The target is a eukaryotic cytochrome c oxidase subunit, or possibly one domain of it. The site is a mostly helical surface that mixes aromatic and aliphatic side chains with polar and charged ones, and the binder is a nanobody.

Target sequence: MTVKLETAPRDRRVPTQNQAKACYMYYNSWHQCKYDFSEDEPQCKKLNTWAHAMCPDEWFERWEAQREAGTYAGPVPGEKEGGH

Starting nanobody: QVQLVESGGGSVQAGGSLRLSCAASGNVSRIEEMGWFRQGPGKEREGVASIYTQLGKTYYTDSVKGRFTISQDNAKNTIYLQMNSLKPEDTAMYFCAGARYVILDEITEKYYAYWGRGTQVTVSS

Predicted complex (target, then binder):
């Protein structure tokens, strides 16, 4: 068994405007997909993978903390449209 | 509270063209992806084309690639399906659909939450 250490910085973690928009959309889509189906749904897993690949870890962690605190500014599944 | 309304269906001879439109109204900010589905006589409904509204990224089922083009006019909250080189096999009820999230690498009915009533396309030989 080889222990893998991930040391190299990834330039993909400094997103352009289009990459940042894609990151935001994949991240929000992942949460909506999980709400509609489950974490095990293949499309939801794919969205999680693409969100992690596109989003800086710091953004992902910040948004998850904001969701837990109820302060996330983006779409929250079940809000509006009568979803509670 | 999203409404999708299709238009542009009709009858045409094989080799002809038609352009479908789908106007979205209501809380359109809920829609991340829009697409076209079709259901032919005696067949199950199948995905045709989809567009990722904020980035303009498109996806097509293999049977329509090169003949159909999906596009959008975000100012009018409308998507279009330009159908060229039509074949009798394209005869179907065409439905506009919207999803609350991005759908990667497929056009699959179960991921779409909002549906129009459909518009009939008939291609005669």
């Amino acid at each position: 068994m080889t222990v893998k250490l991930e040391t190299a910085p990834r330039d993909r973690r400094v997103p352009t405007q289009n990459q940042a928009k894609a990151c935001y959309m994949y991240y929000n889509s992942w949460h909506q997909c999980k709400y509609d189906f489950s974490e095990d749904e293949p499309q939801c897993k794919k969205l999680n993978t693409w969100a992690h690949a596109m989003c800086p870890d710091e953004w992902f962690e910040r948004w998850e903390a904001q969701r837990e605190a109820g302060t996330y500014a983006g779409p929250v599944p079940g809000e509006k449209e009568g979803g509670h | 509270q999203v409404q999708l309304v299709e238009s542009g269906g009709g009858s045409v001879q094989a080799g002809g063209s038609l352009r479908l439109s789908c106007a979205a109204s209501g809380n359109v900010s809920r829609i991340e992806e829009m697409g076209w589905f079709r259901q032919g006589p005696g067949k199950e409904r199948e995905g045709v084309a989809s567009i990722y509204t904020q980035l303009g990224k498109t996806y097509y089922t293999d049977s329509v690639k090169g003949r159909f083009t999906i596009s959008q006019d975000n100012a009018k909250n409308t998507i279009y399906l330009q159908m060229n080189s039509l074949k009798p096999e394209d005869t179907a009820m065409y439905f506009c659909a919207g999803a609350r999230y991005v759908i990667l690498d497929e056009i699959t009915e179960k991921y779409y939450a909002y549906w129009g009533r459909g518009t009939q396309v008939t291609v005669s030989s």

Residues are numbered sequentially along each chain, without an antibody numbering scheme. The structures and binding effects below are all computed, and it would take experiments to confirm them.

## Step 1: L104Y

With L104Y, in CDR3, predicted affinity falls sharply. The leucine sits among target Y26, K46, L47 and W50, and its backbone hydrogen bonds to target Q43. The variant cannot be placed reliably, so crowding by the larger ring is only a plausible guess.

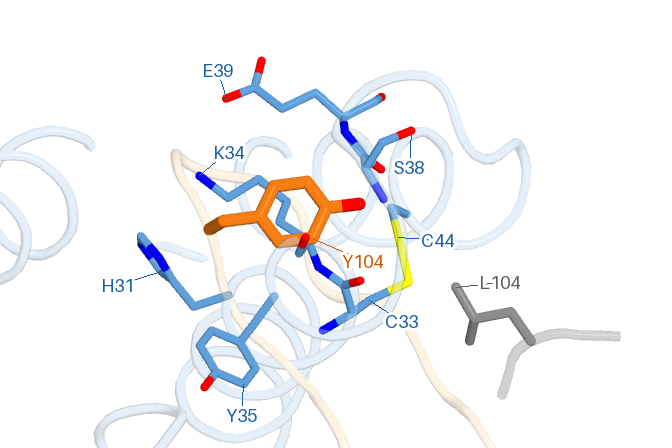
L104Y overlaid on the earlier pose, with the old side chain gray, the new one orange and target residues, including C33, K34 and Y35, blue. In every panel, a dashed line is a polar contact in that particular model; the description keeps to bonds found in a majority of the models.

## Step 2: Y111R

Y111R, further along CDR3, is predicted to destabilize the complex. The tyrosine rests against target F37, E41 and Q43 and hydrogen bonds to E41. Arginine could in principle pair with that glutamate, but no dependable binding geometry emerges.

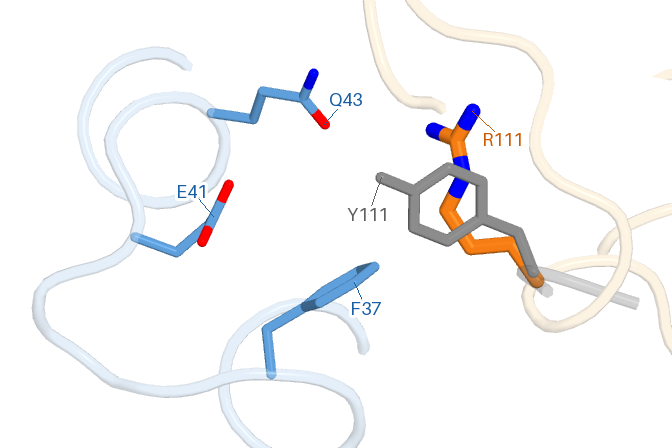
Y111R beside target F37, E41 and Q43.

## Step 3: Y111G

Y111G leaves predicted affinity about level. Glycine only grazes target F37, and binder Q54 loses contact with target M25. However, binder Y101 now reaches F37, which may compensate for the missing ring. The starting nanobody remains the working design.

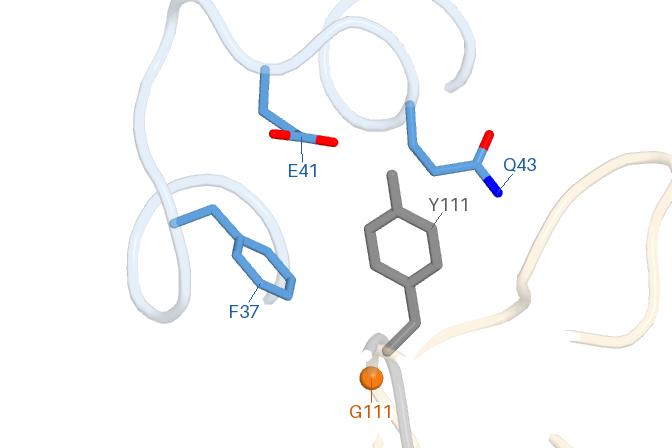
Y111G with target F37, E41 and Q43.

## Step 4: Y52N

With Y52N, in CDR2, predicted affinity rises. The tyrosine lay against target M25, which the smaller asparagine hardly reaches, while binder V102 gains contact with target L47. Removing bulk may let the loops settle better, though the contacts alone don't establish that. Y52N joins the working design.

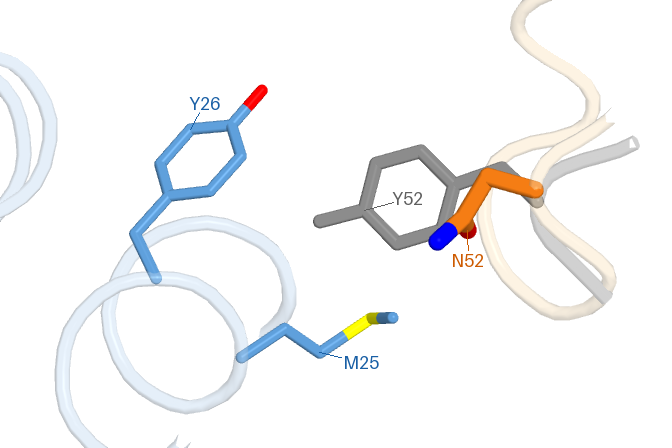
Y52N near target M25 and Y26.

## Step 5: D105Y

D105Y, in CDR3, makes little difference to predicted affinity. The aspartate began with a salt bridge to target K46, but in the working design it only brushes K46 and W50. Tyrosine leans on W50, and binder E106 pairs with K46, for no net benefit.

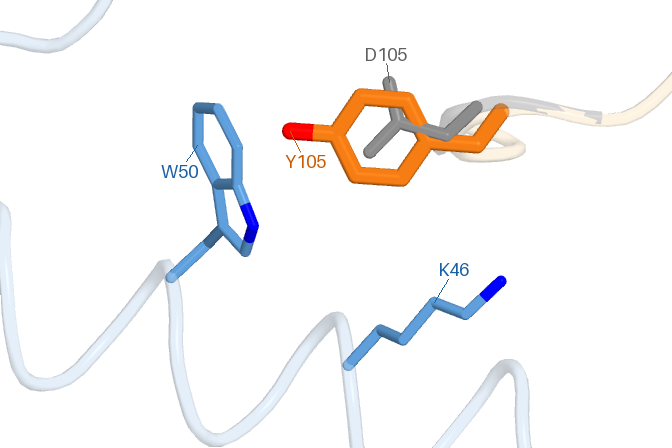
D105Y next to target K46 and W50.

## Step 6: D105L

D105L is also predicted to be roughly neutral. Leucine finds no lasting partner. Binder R100 and Y101 gain packing along the target's Q32 to D36 stretch, perhaps offsetting the contacts that binder V102 and E106 lose with target L47 and Q43. Aspartate stays.

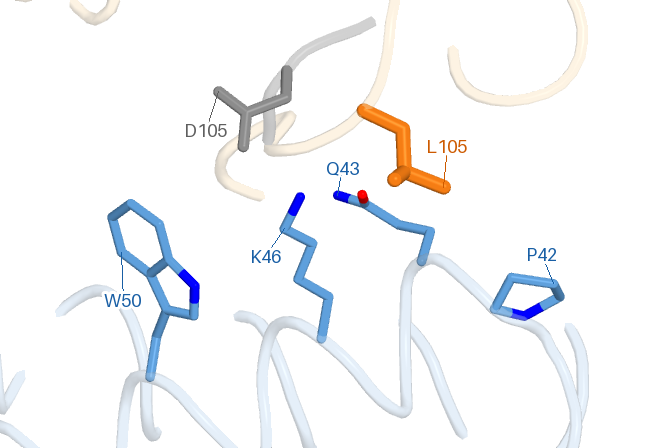
D105L with target P42, Q43, K46 and W50.

## Step 7: Y111V

Y111V lowers predicted affinity. Valine still touches target F37 and Q43 but gives up both the packing and the hydrogen bond with target E41. Binder L104 and E106 also lose their hydrogen bonds to Q43, suggesting that the short, branched side chain shifts the wider loop.

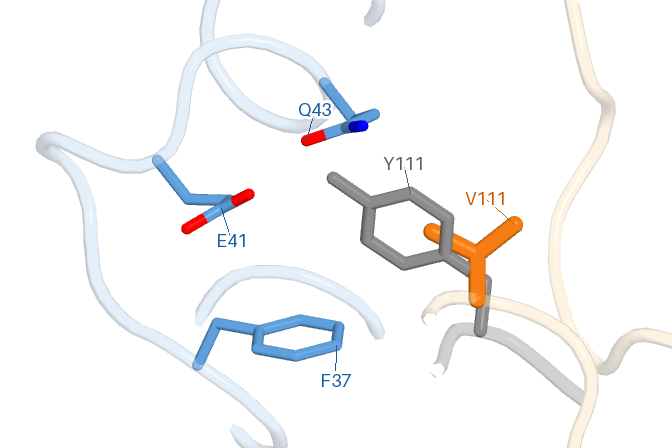
Y111V alongside target F37, E41 and Q43.

## Step 8: Y111F

After Y111F, predicted affinity holds steady. Phenylalanine preserves the packing against target F37, E41 and Q43 and loses only the hydrogen bond to E41. The hydroxyl therefore seems to contribute little, although the working design keeps tyrosine.

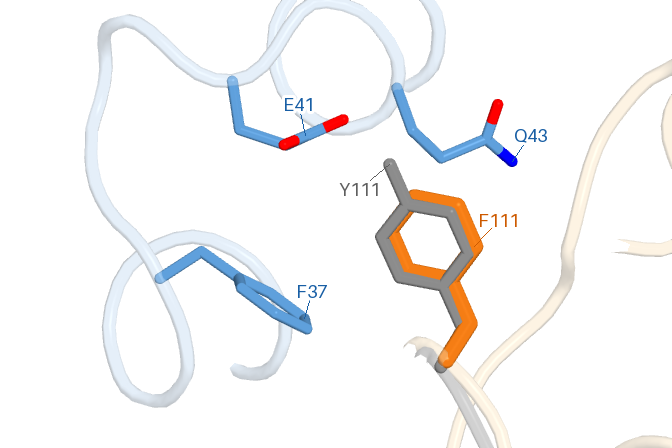
Y111F near target F37, E41 and Q43.

## Step 9: Y111Q

The substitution Y111Q is predicted to destabilize the complex. Glutamine has only marginal contact with target Q43, which again loses its hydrogen bonds to binder L104 and E106. New contacts elsewhere, including one from binder Y114 to target E81, apparently cannot make up for replacing the ring with a flexible amide.

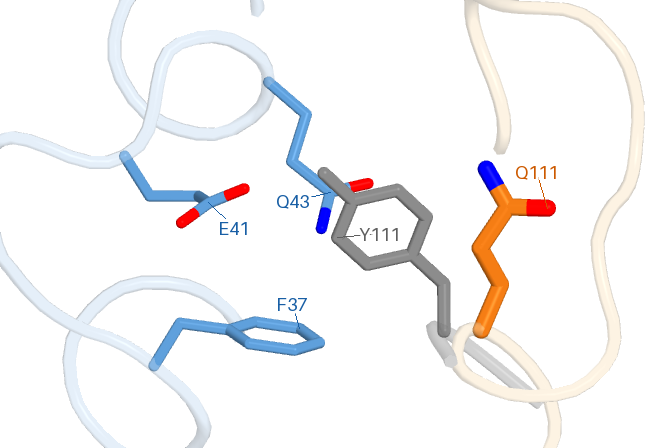
Y111Q and target residues F37, E41 and Q43.

## Step 10: K110I

With K110I, in CDR3, predicted affinity falls. Lysine lies against target F37 and forms a salt bridge with target E41. Isoleucine cannot supply that charge, which is a likely cause, but the variant's placement is too uncertain to tell.

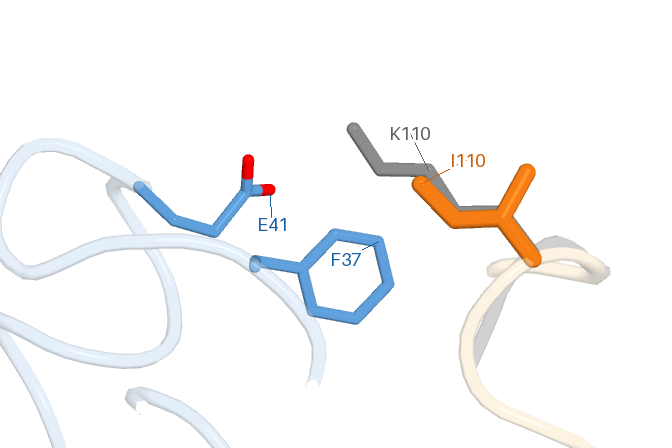
K110I overlaid on the earlier pose, with target F37 and E41.

## Step 11: D105E

D105E is predicted to stabilize the complex. Where aspartate only skimmed the surface, glutamate makes a salt bridge with target K46 and rests against target W50. One extra methylene appears to give the same charge the reach it needs. The working design now carries Y52N and D105E.

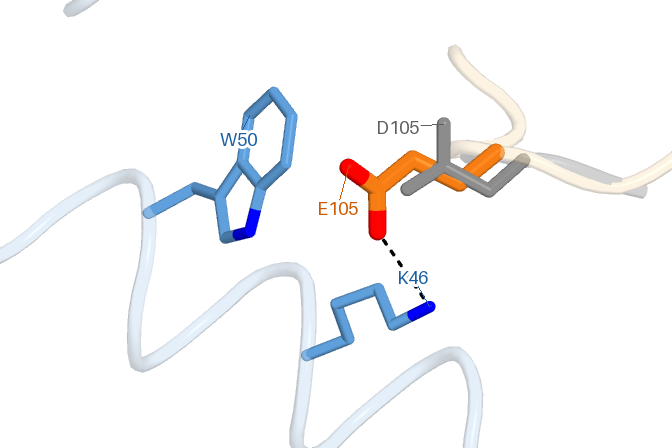
D105E beside target K46 and W50.

## Step 12: L104I

L104I leaves predicted affinity essentially unchanged. Isoleucine keeps the backbone hydrogen bond to target Q43 and the packing against target K46, L47 and W50, although binder V102 slips off L47. An aliphatic side chain of the same size seems acceptable, but leucine is retained.

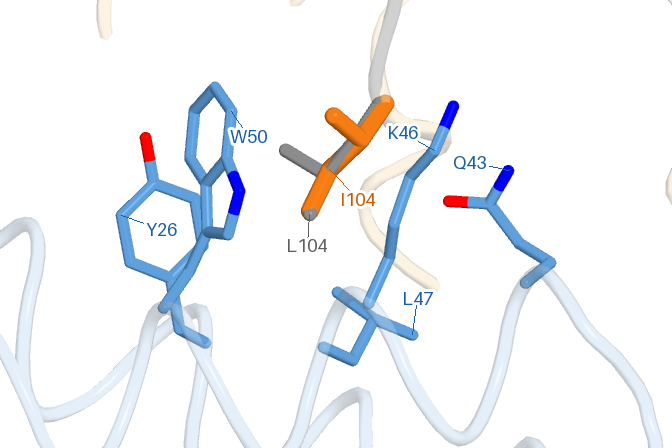
L104I among target Y26, Q43, K46, L47 and W50.

## Step 13: Y111F

Y111F, now tested alongside binder E105, again has no appreciable effect on predicted affinity. The ring contacts with target F37, E41 and Q43 survive without the hydrogen bond, as they did before. Tyrosine stays.

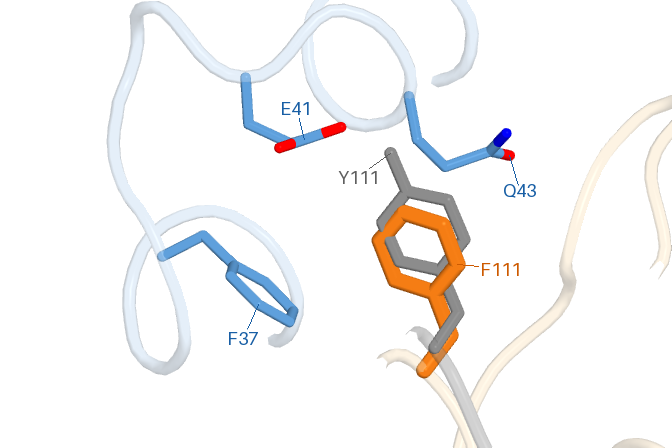
Y111F with target F37, E41 and Q43.

## Step 14: L104Y

When L104Y is repeated on the current working design, predicted affinity falls. Tyrosine hydrogen bonds to target Y26 and contacts Y26 and W50, but abandons K46 and L47. The backbone bond to target Q43 passes to binder V102 and I103, and binder E105 loses both its salt bridge and its packing. The ring seems to fit only by displacing the loop.

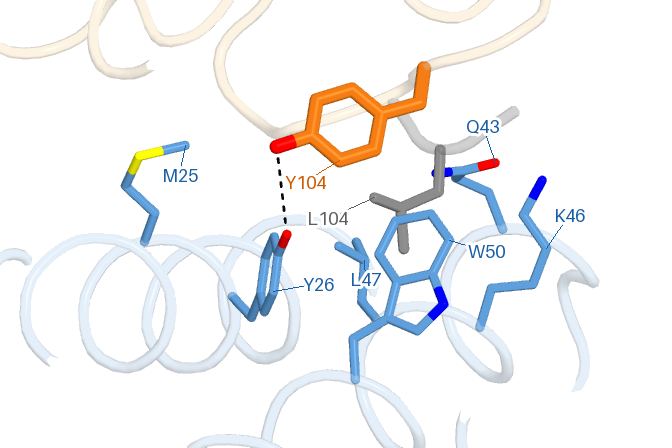
L104Y with target Y26, Q43, K46, L47 and W50.

## Step 15: L104G

L104G is predicted to destabilize the complex severely. Of the leucine's packing, only a faint touch on target W50 remains. As with tyrosine, binder V102 and I103 take over the bonding to target Q43 and binder E105 loses its partners, suggesting that leucine helps position its neighbors.

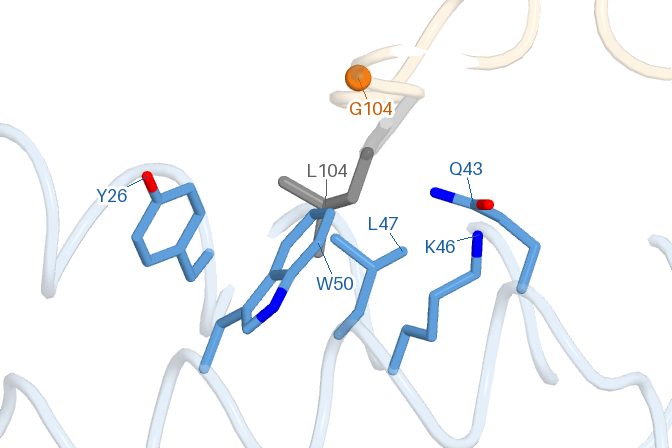
L104G near target Y26, Q43, K46, L47 and W50.

## Step 16: L104A

L104A brings a steep fall in predicted affinity. Alanine retains the backbone bond to target Q43 and contact with target K46 and W50, but cannot reach L47. Since the other contacts hold, the loss points to the value of filling this hydrophobic pocket.

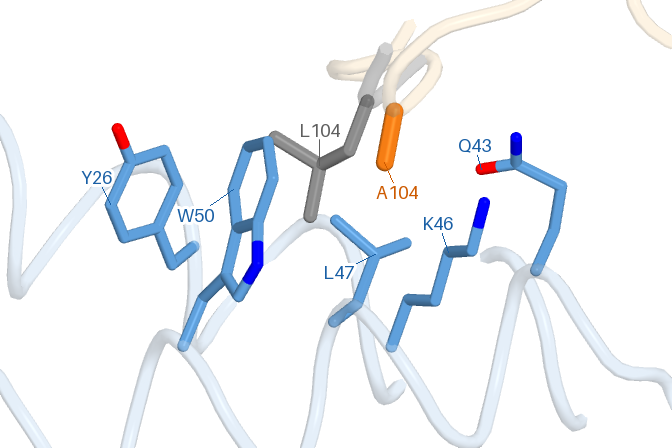
L104A alongside target Y26, Q43, K46, L47 and W50.

## Step 17: Y111R

Y111R, retried on the current working design, is predicted to destabilize the complex strongly. Once more there is no trustworthy placement to inspect. A long, charged side chain is presumably a poor replacement for a ring against target F37, even with E41 nearby.

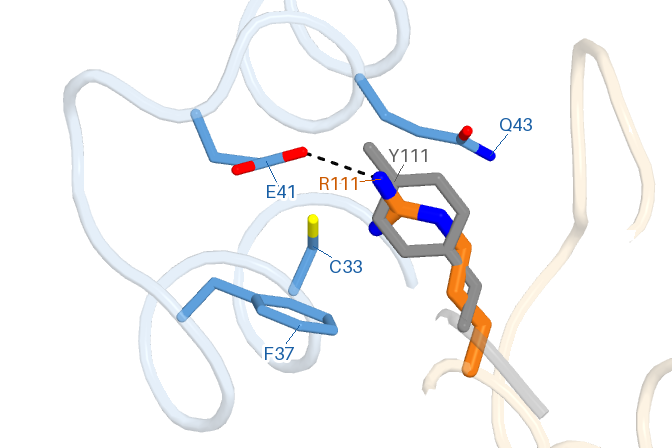
Y111R with target C33, F37, E41 and Q43.

## Step 18: E106G

With E106G, in CDR3, predicted affinity drops. The glutamate's hydrogen bond to target Q43 disappears, and binder E105 comes away from target W50. Binder V102 gains a backbone bond to Q43, apparently too little in exchange, and glycine may also loosen the loop.

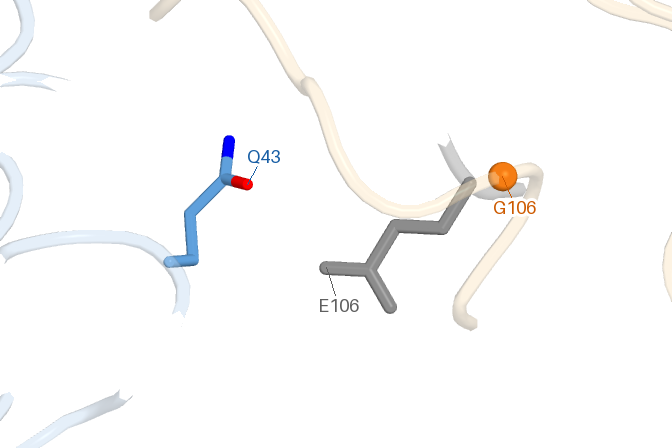
E106G next to target Q43.

## Step 19: Y101F

With Y101F, in CDR3, predicted affinity rises sharply. Phenylalanine keeps the contacts with target S29, Q32 and C33 and adds F37. Binder R100 gains packing against Q32, while binder R30 loses a salt bridge to target E81 and binder V102 leaves target L47. Removing the hydroxyl may let the ring sit closer without burying a polar group. The substitution is kept.

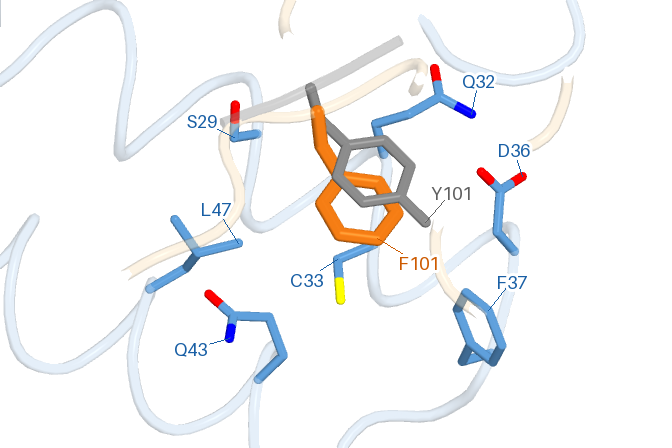
Y101F among target S29, Q32, C33, D36 and F37.

## What this target wants from a binder

The best design combines Y52N, Y101F and D105E, and its predicted affinity is far above that of the starting nanobody.

Final sequence: QVQLVESGGGSVQAGGSLRLSCAASGNVSRIEEMGWFRQGPGKEREGVASINTQLGKTYYTDSVKGRFTISQDNAKNTIYLQMNSLKPEDTAMYFCAGARFVILEEITEKYYAYWGRGTQVTVSS

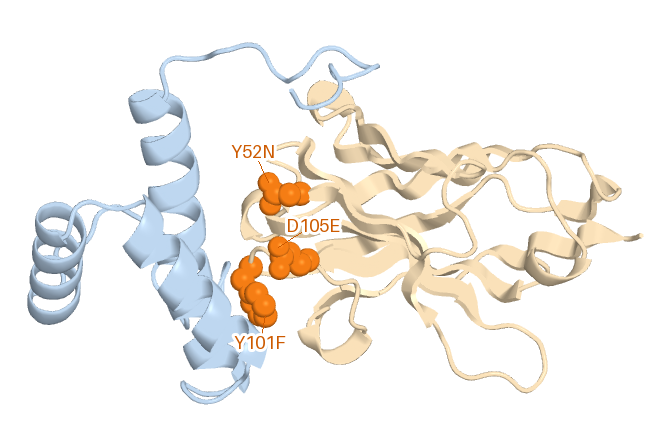
The final complex, with the target pale blue, the binder pale orange and the side chains that differ from the start as orange spheres.

CDR3 carries most of this confidently modelled interface. The predictions favor phenylalanine at binder position 101, against target C33 and F37, and leucine or isoleucine at 104, against target K46, L47 and W50. Around these, they favor binder E105 pairing with target K46, binder E106 bonding to target Q43 and binder K110 pairing with target E41. In CDR2, asparagine is preferred to tyrosine at 52. Binder Q54, L55, R100 and V102 also make contact, including a salt bridge from R100 to target D36, but their alternatives are untested.

At binder position 111, tyrosine and phenylalanine do equally well, while valine, glutamine and arginine lower predicted affinity. Glycine is tolerated there in the starting design, so a ring is a safe choice without being a strict requirement. The predictions also argue against shrinking 104 to alanine or glycine, enlarging it to tyrosine, or giving up the polar contacts at 106 and 110.